Mutating a minibinder against a Corynebacterium thioesterase-like protein

The binder covers a patch of strands, a loop and a neighbouring helix on its target, a fluoroacetyl-CoA-specific thioesterase-like domain-containing protein from Corynebacterium. All structures and binding changes here come from a model's predictions, and none is measured.

Target: MLTPNDTFTMDYTVAPGHTVGDILPEAAEFTALPDVFTTGCLLAIMEWACIRQLNPHLGEGQISLGVGMTMTHDAPCTTGARLVIECTPTQVTEKFVTWEVEVRAADTAVVMGRGTHTRAIVAREKFSAAVNRAAPELGGEQLRNP

Starting binder, 76 residues: GEDLLEEFGDVPELQRLLVRFMLSYVRNQGPGGDEELEDAMIDLWLALRSGDREGVEAAARKHPKLMEKMREFARQ

The two are predicted to dock like this:
Amino acid sequence: MLTPNDTFTMDYTVAPGHTVGDILPEAAEFTALPDVFTTGCLLAIMEWACIRQLNPHLGEGQISLGVGMTMTHDAPCTTGARLVIECTPTQVTEKFVTWEVEVRAADTAVVMGRGTHTRAIVAREKFSAAVNRAAPELGGEQLRNP
Amino acid sequence: GEDLLEEFGDVPELQRLLVRFMLSYVRNQGPGGDEELEDAMIDLWLALRSGDREGVEAAARKHPKLMEKMREFARQ
Repeated sequence: MLTPNDTFTMDYTVAPGHTVGDILPEAAEFTALPDVFTTGCLLAIMEWACIRQLNPHLGEGQISLGVGMTMTHDAPCTTGARLVIECTPTQVTEKFVTWEVEVRAADTAVVMGRGTHTRAIVAREKFSAAVNRAAPELGGEQLRNP
Repeated sequence: GEDLLEEFGDVPELQRLLVRFMLSYVRNQGPGGDEELEDAMIDLWLALRSGDREGVEAAARKHPKLMEKMREFARQ
């Protein structure tokens, strides 16, 4: 299992598709904004780093799922900005991990955002079955990658 | 038997309560945690995601320790 306080670091460069103008092109309210890196993608890269750190410690047939996330989006940036994501496990149990996560500019160390993230470790097959069981009532399709 | 979902409101209310309980639990644990309780939380959580009311009730009946702790948590 992960060691508490063992920081993982990941690099990321803001891509053209990850700004407010591109993330939901059908949403006129988004496309009308100045075209900065979207808060949704900030959340996504914070989650991505946590998944990357945890994955090597999972057993056969296990996955992790997000339970909760808190974040602040502290500074804006634009396409081409080079960012560094640091995630540090602060609580590690048999089935749960909580991280503190920080994203900052690589060159200036300006903080883009901070937050916490909790993931649960589950059996892939049990999760996929649960989602597929619920999908018809929500009007959704069966999973493409169960 | 008793309707456990009515005791906790409805399925969405039970799901929200469980998520809050899990986050509180993890925040307050030392290394390793309580494996039996964590297995119970995952079992109920996946049952809730399935939308199967009978499955949710079965998971709750299987894990009375969890349900008691969730009742205590809800009173706070």

The binder's second and third helices lie across the target's L65, V67, F96, T118 and V122, reaching the T93–K95 loop and the helix carrying K126, F127, A130 and R133. Mutations are always in the binder, and each variant is compared with the parent, the best design so far.

1. Does R49I belong under stronger binder, weaker binder or no change? Stronger, the model predicts. R49, in the third helix, rests on target F127; isoleucine keeps that contact and adds A130. A compact hydrophobic side chain probably suits this greasy spot better than a long, charged one. R49I is carried forward.

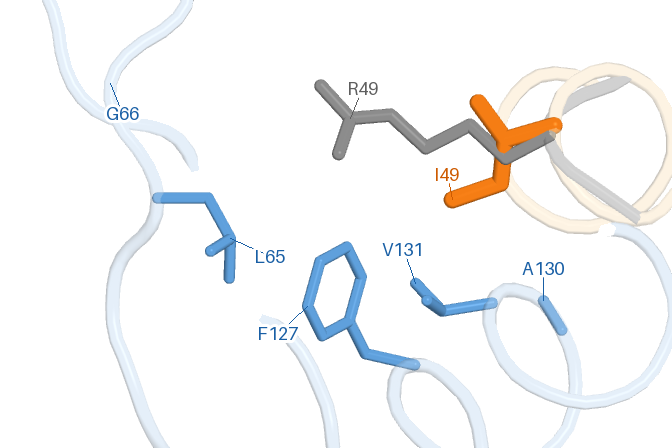
R49I beside target L65, F127 and A130, with the old side chain gray, the new one orange and target residues blue. Dashes in these pictures mark polar contacts in a single prediction; the text goes by what most predictions agree on, which may be fewer bonds.

2. Does predicted binding go up, down or stay flat with I42F and W45Y? Far down. In the parent's third helix, I42 meets target K95, F96 and V122, while W45 covers L65, V67, V122 and F127. The variant cannot be placed reliably. Enlarging one side chain while shrinking its neighbour may spoil the fit, though either could be responsible.

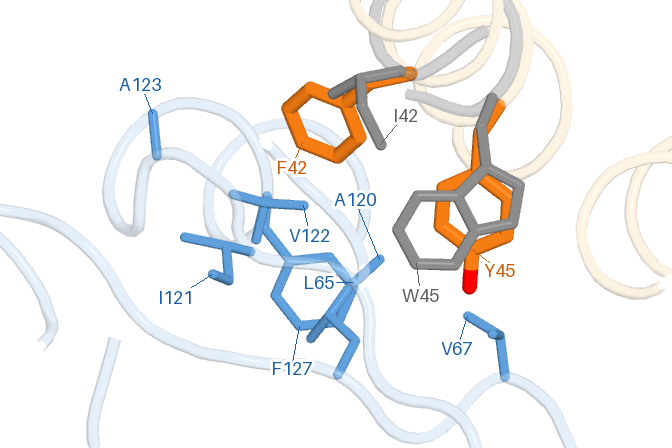
I42F and W45Y near target L65, V67, V122 and F127.

3. Is E38Y likely to hurt the interaction? Yes, it is predicted to. From the third helix, E38 hydrogen-bonds to target T93 and the backbone of E94 and K95. Tyrosine leans on T93 and F96 but loses those bonds, suggesting that this loop favors a carboxylate over a ring.

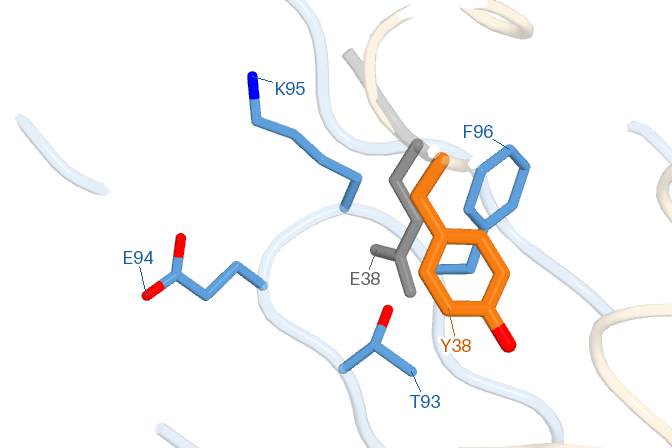
E38Y at target T93, E94, K95 and F96.

4. Could I42K cost the binder some of its grip? Yes, the predicted grip loosens greatly, and the model finds no dependable arrangement. Lysine would put a charge against hydrophobic target F96 and V122, beside the already positive K95, which plausibly explains the loss.

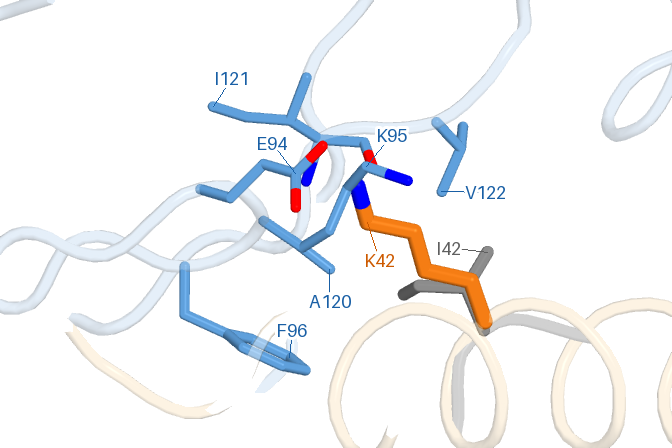
I42K, laid onto the parent's pose, near target K95, F96 and V122.

5. Would L23F with R27G hurt how the binder sticks? Yes, badly, in the prediction. In the second helix, L23 contacts target V67, G68 and T118; phenylalanine trades V67 for T70. R27 only grazes target Q91, and glycine has no lasting contact. The ring may fit poorly, or glycine may destabilize the helix.

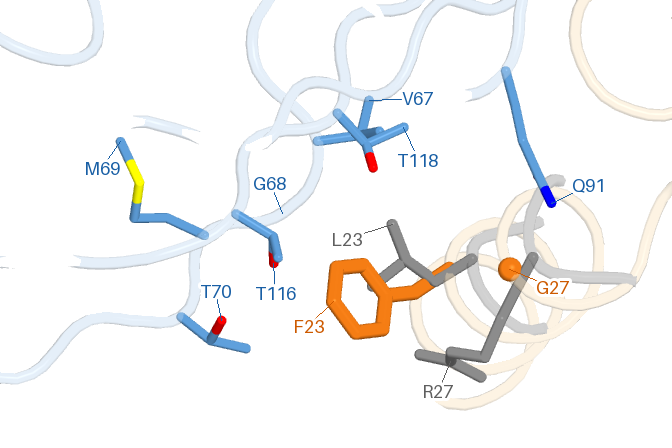
L23F and R27G near target V67, G68, T70, Q91 and T118.

6. Which word fits binding with L23N and S50M, stronger or weaker? Much weaker, as modelled. Polar asparagine gives up leucine's hold on the target strands. At the end of the third helix, methionine still touches target A130 and R133 but loses S50's backbone hydrogen bond to R133. Either change could be costly.

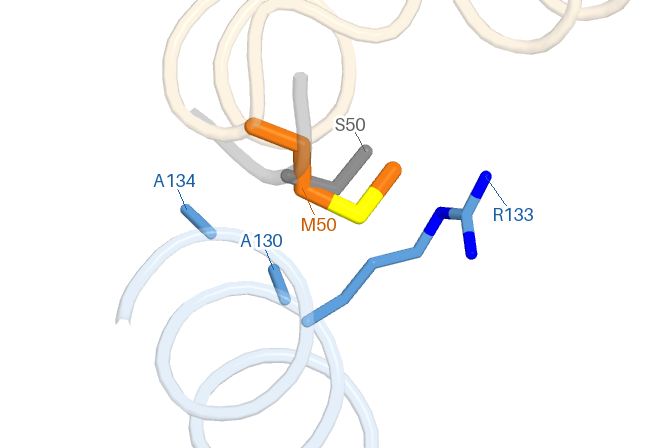
S50M beside target A130, R133 and A134.

7. Where do I49L and S50A fall: stronger, weaker or unchanged? Predicted binding is about unchanged, and the parent stays. Leucine keeps target F127 but loses A130, so that extra contact seems dispensable. Alanine still touches A130 and R133 without the backbone hydrogen bond, which also appears unnecessary.

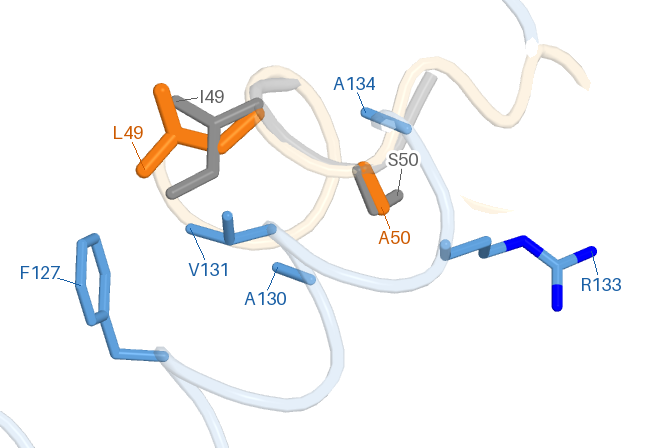
I49L and S50A near target F127, A130 and R133.

8. Up, down or flat for R27E with G51L? Up, by prediction. Position 27 only brushes target Q91, before and after. G51, in the loop after the third helix, offers just a backbone hydrogen bond to target R133; leucine keeps it and nestles against A134, E137 and L138. That added packing is the likelier cause, though it is not isolated. Both mutations join the parent.

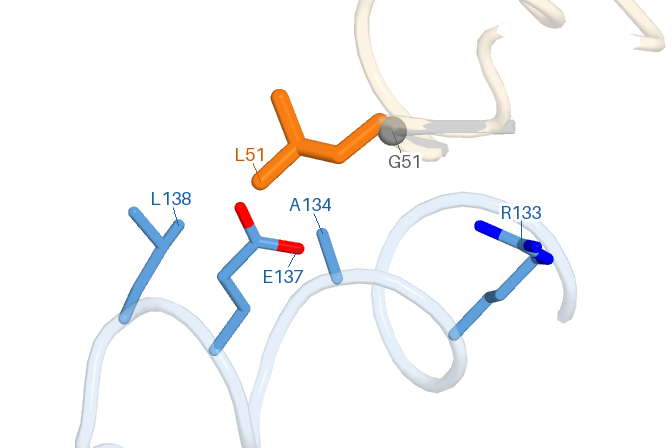
G51L beside target R133, A134, E137 and L138.

9. Are G33L and L51V likely to harm the interaction? Yes, the model expects so. In the loop between the second and third helices, L33 settles on target T93, which glycine hardly touches. The shorter V51 loses target L138 and the backbone bond to R133. Reduced reach may be the problem, or the loop may need glycine's flexibility.

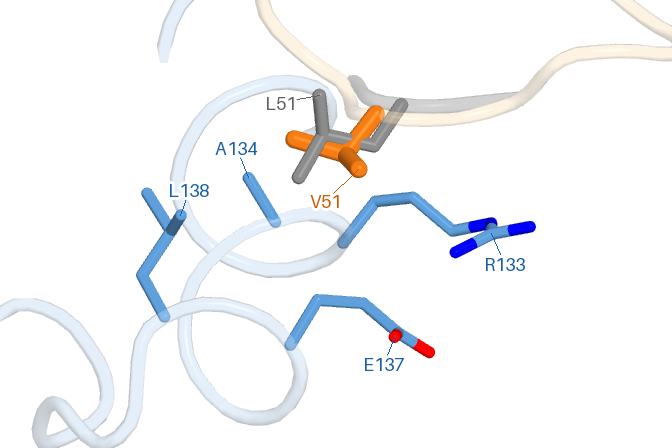
L51V beside target R133, A134, E137 and L138.

10. Could I42L and L51E loosen the grip? Yes, the computed grip loosens. L42 touches the same target residues as isoleucine, so its contacts explain little. E51 keeps the bond to R133 but loses L138 and brings a negative charge near target E137, a plausible penalty.

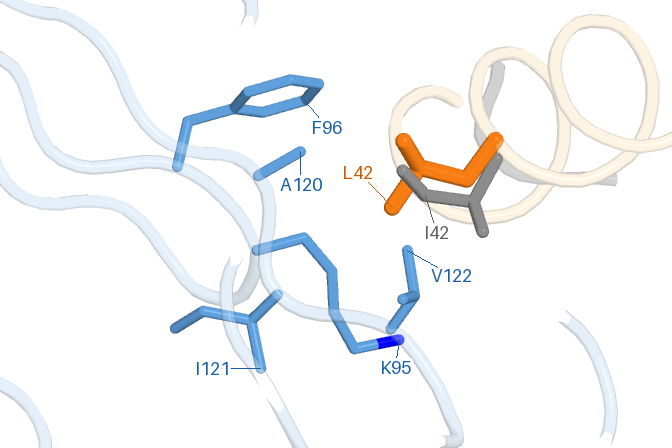
I42L near target K95, F96 and V122.

11. Would E38T with S50V hurt sticking? Yes, severely, in the model, which gives no trustworthy complex. Threonine is probably too short to replace glutamate's hydrogen bonds to the target loop, and branched valine may crowd target A130 and R133. Their effects cannot be separated.

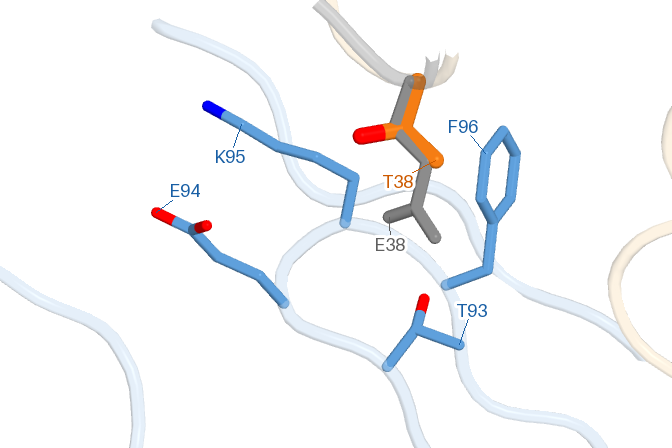
E38T at target T93, E94, K95 and F96.

12. Stronger or weaker with V26Y and D52Q? Far weaker, as predicted, with the binder's placement left uncertain. V26, in the second helix, sits against target F96, where tyrosine may not fit. Neutral glutamine cannot make the salt bridge that loop residue D52 forms with target R133. Either might account for the drop.

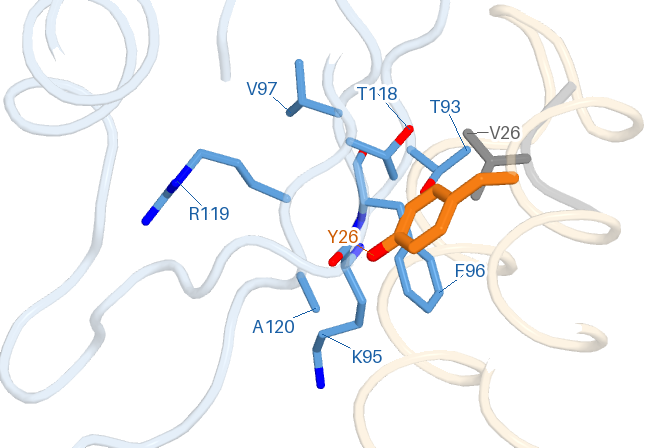
V26Y, laid onto the parent's pose, near target T93, F96 and T118.

13. How does E38D with I42L sort: stronger, weaker or no change? Weaker, in the prediction. Aspartate keeps the hydrogen bonds to the target loop, and leucine keeps K95, F96 and V122, so the contacts do not explain it. Both variants carrying I42L fall behind, hinting that isoleucine's shape matters, but neither isolates it.

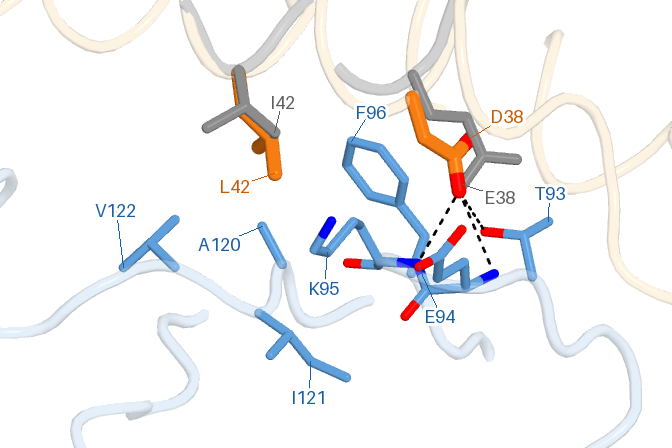
E38D and I42L near target T93, E94, K95, F96 and V122.

14. Do E35Y and I49M send binding up, down or leave it flat? Modelled binding is about flat, and neither is kept. In the third helix, Y35 still touches target E94, without the like-charge pairing. Methionine holds target F127 but not A130. As with leucine, position 49 seems tolerant of different hydrophobic side chains.

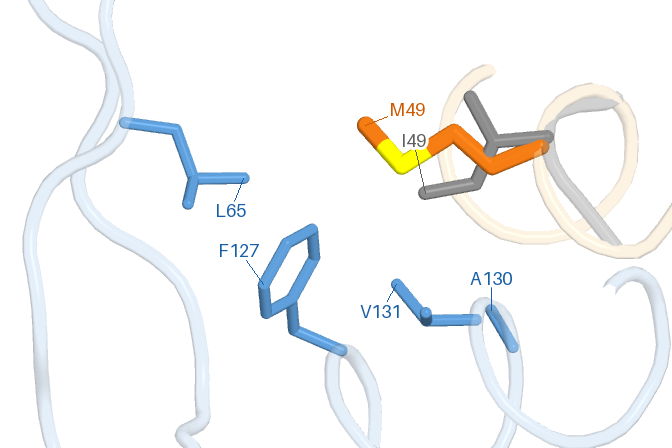
I49M near target L65, F127 and A130.

15. Is the interaction likely to suffer with E27Q and S50L? Yes, a large loss is predicted. Q27 only skims target Q91 and T98. L50 stays on A130 and R133 but loses the backbone bond, and binder L51 slips off target A134. Since alanine is tolerated without that bond, bulk at 50 is the likelier fault.

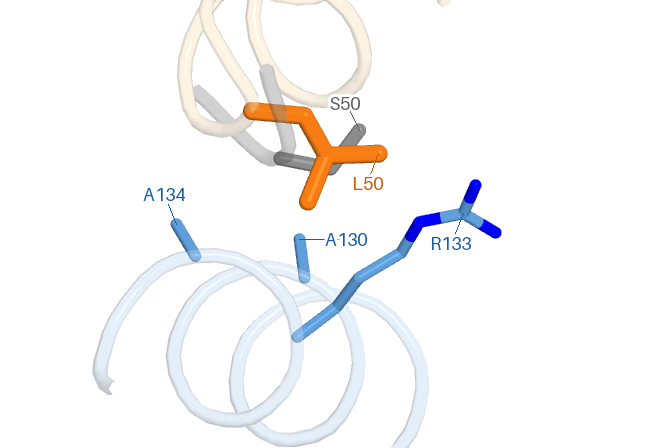
S50L beside target A130, R133 and A134.

16. Might W45I and S50Y weaken the grip? Yes, sharply, according to the model. Tryptophan spans target L65, V122 and F127 in this parent, whereas isoleucine holds nothing steadily. Y50 touches A130 and R133, but binder L51 again leaves A134. Lost coverage and crowding may both contribute.

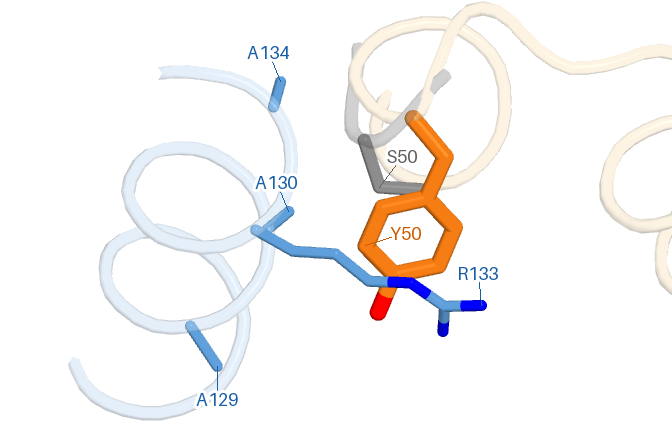
S50Y beside target A129, A130, R133 and A134.

17. Would V19R with L46F hurt how the binder sticks? No, it is predicted to help. In the second helix, V19 scarcely reaches target V67, while arginine lies against it and hydrogen-bonds to its backbone. In the third helix, F46 keeps leucine's contacts with target K126 and F127 and adds L65 and V122. The new bond and the broader hydrophobic cover are both plausible causes, and both mutations are carried forward.

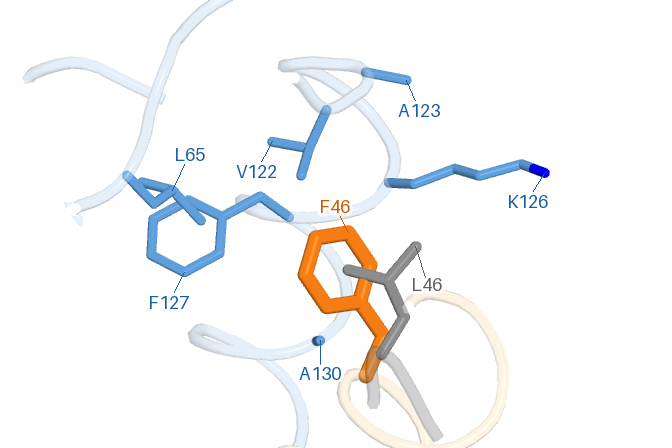
L46F among target L65, V122, K126 and F127.

18. Is binding stronger or weaker with G30A? Neither; it is predicted to be about equal. Neither glycine nor alanine keeps contact with the target from this loop position, which probably explains the indifference. The parent stays.

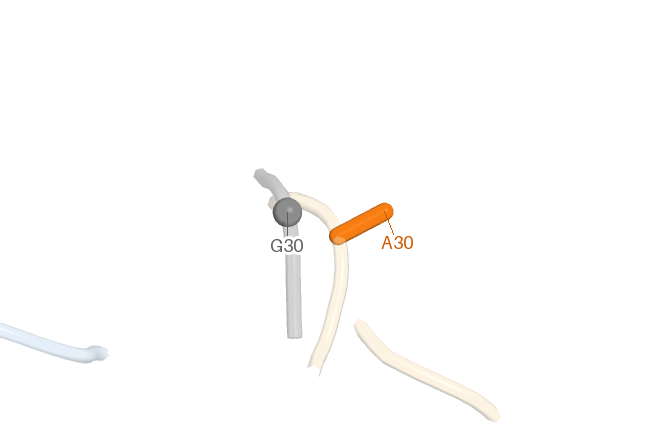
G30A, with no target residue close enough to be drawn.

The best design is variant 17, carrying V19R, R27E, L46F, R49I and G51L. It is predicted to bind far better than the starting design, and its interface is modelled with confidence.

Final binder: GEDLLEEFGDVPELQRLLRRFMLSYVENQGPGGDEELEDAMIDLWFALISLDREGVEAAARKHPKLMEKMREFARQ

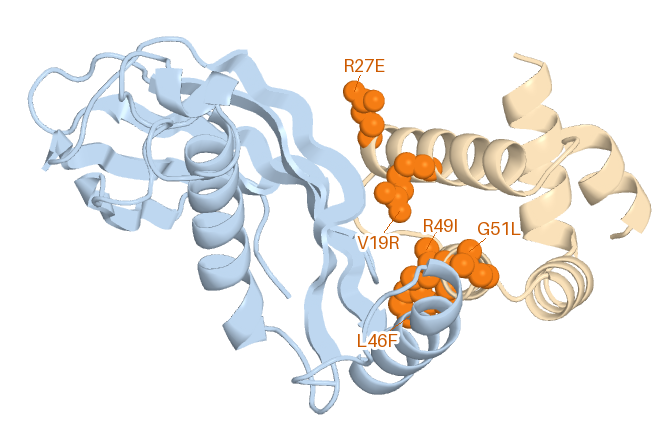
The final complex, target pale blue and binder pale orange, with side chains that differ from the start as orange spheres.

On this target, the predictions favor hydrophobic cover with polar anchors at its edges. Binder I42, W45 and F46 cover target L65, V67, V122 and F127, while M22, L23 and V26 rest on F96 and T118. Position 49 does well with isoleucine, leucine or methionine against F127, and leucine at 51 reaches target A134, E137 and L138. For anchors, the predictions favor E38 bonding to the target's T93–K95 loop and R19 bonding to the V67 backbone; the best design also keeps salt bridges from D39 to target K95 and from D52 to target R133.

The clearest things to avoid, as modelled, are lysine at 42 and tyrosine at 38, each tested alone. Paired mutations also argue for keeping position 50 as small as serine or alanine, against valine or glutamate at 51, and against replacing L23, V26, I42 or W45, though they leave the individual blame uncertain.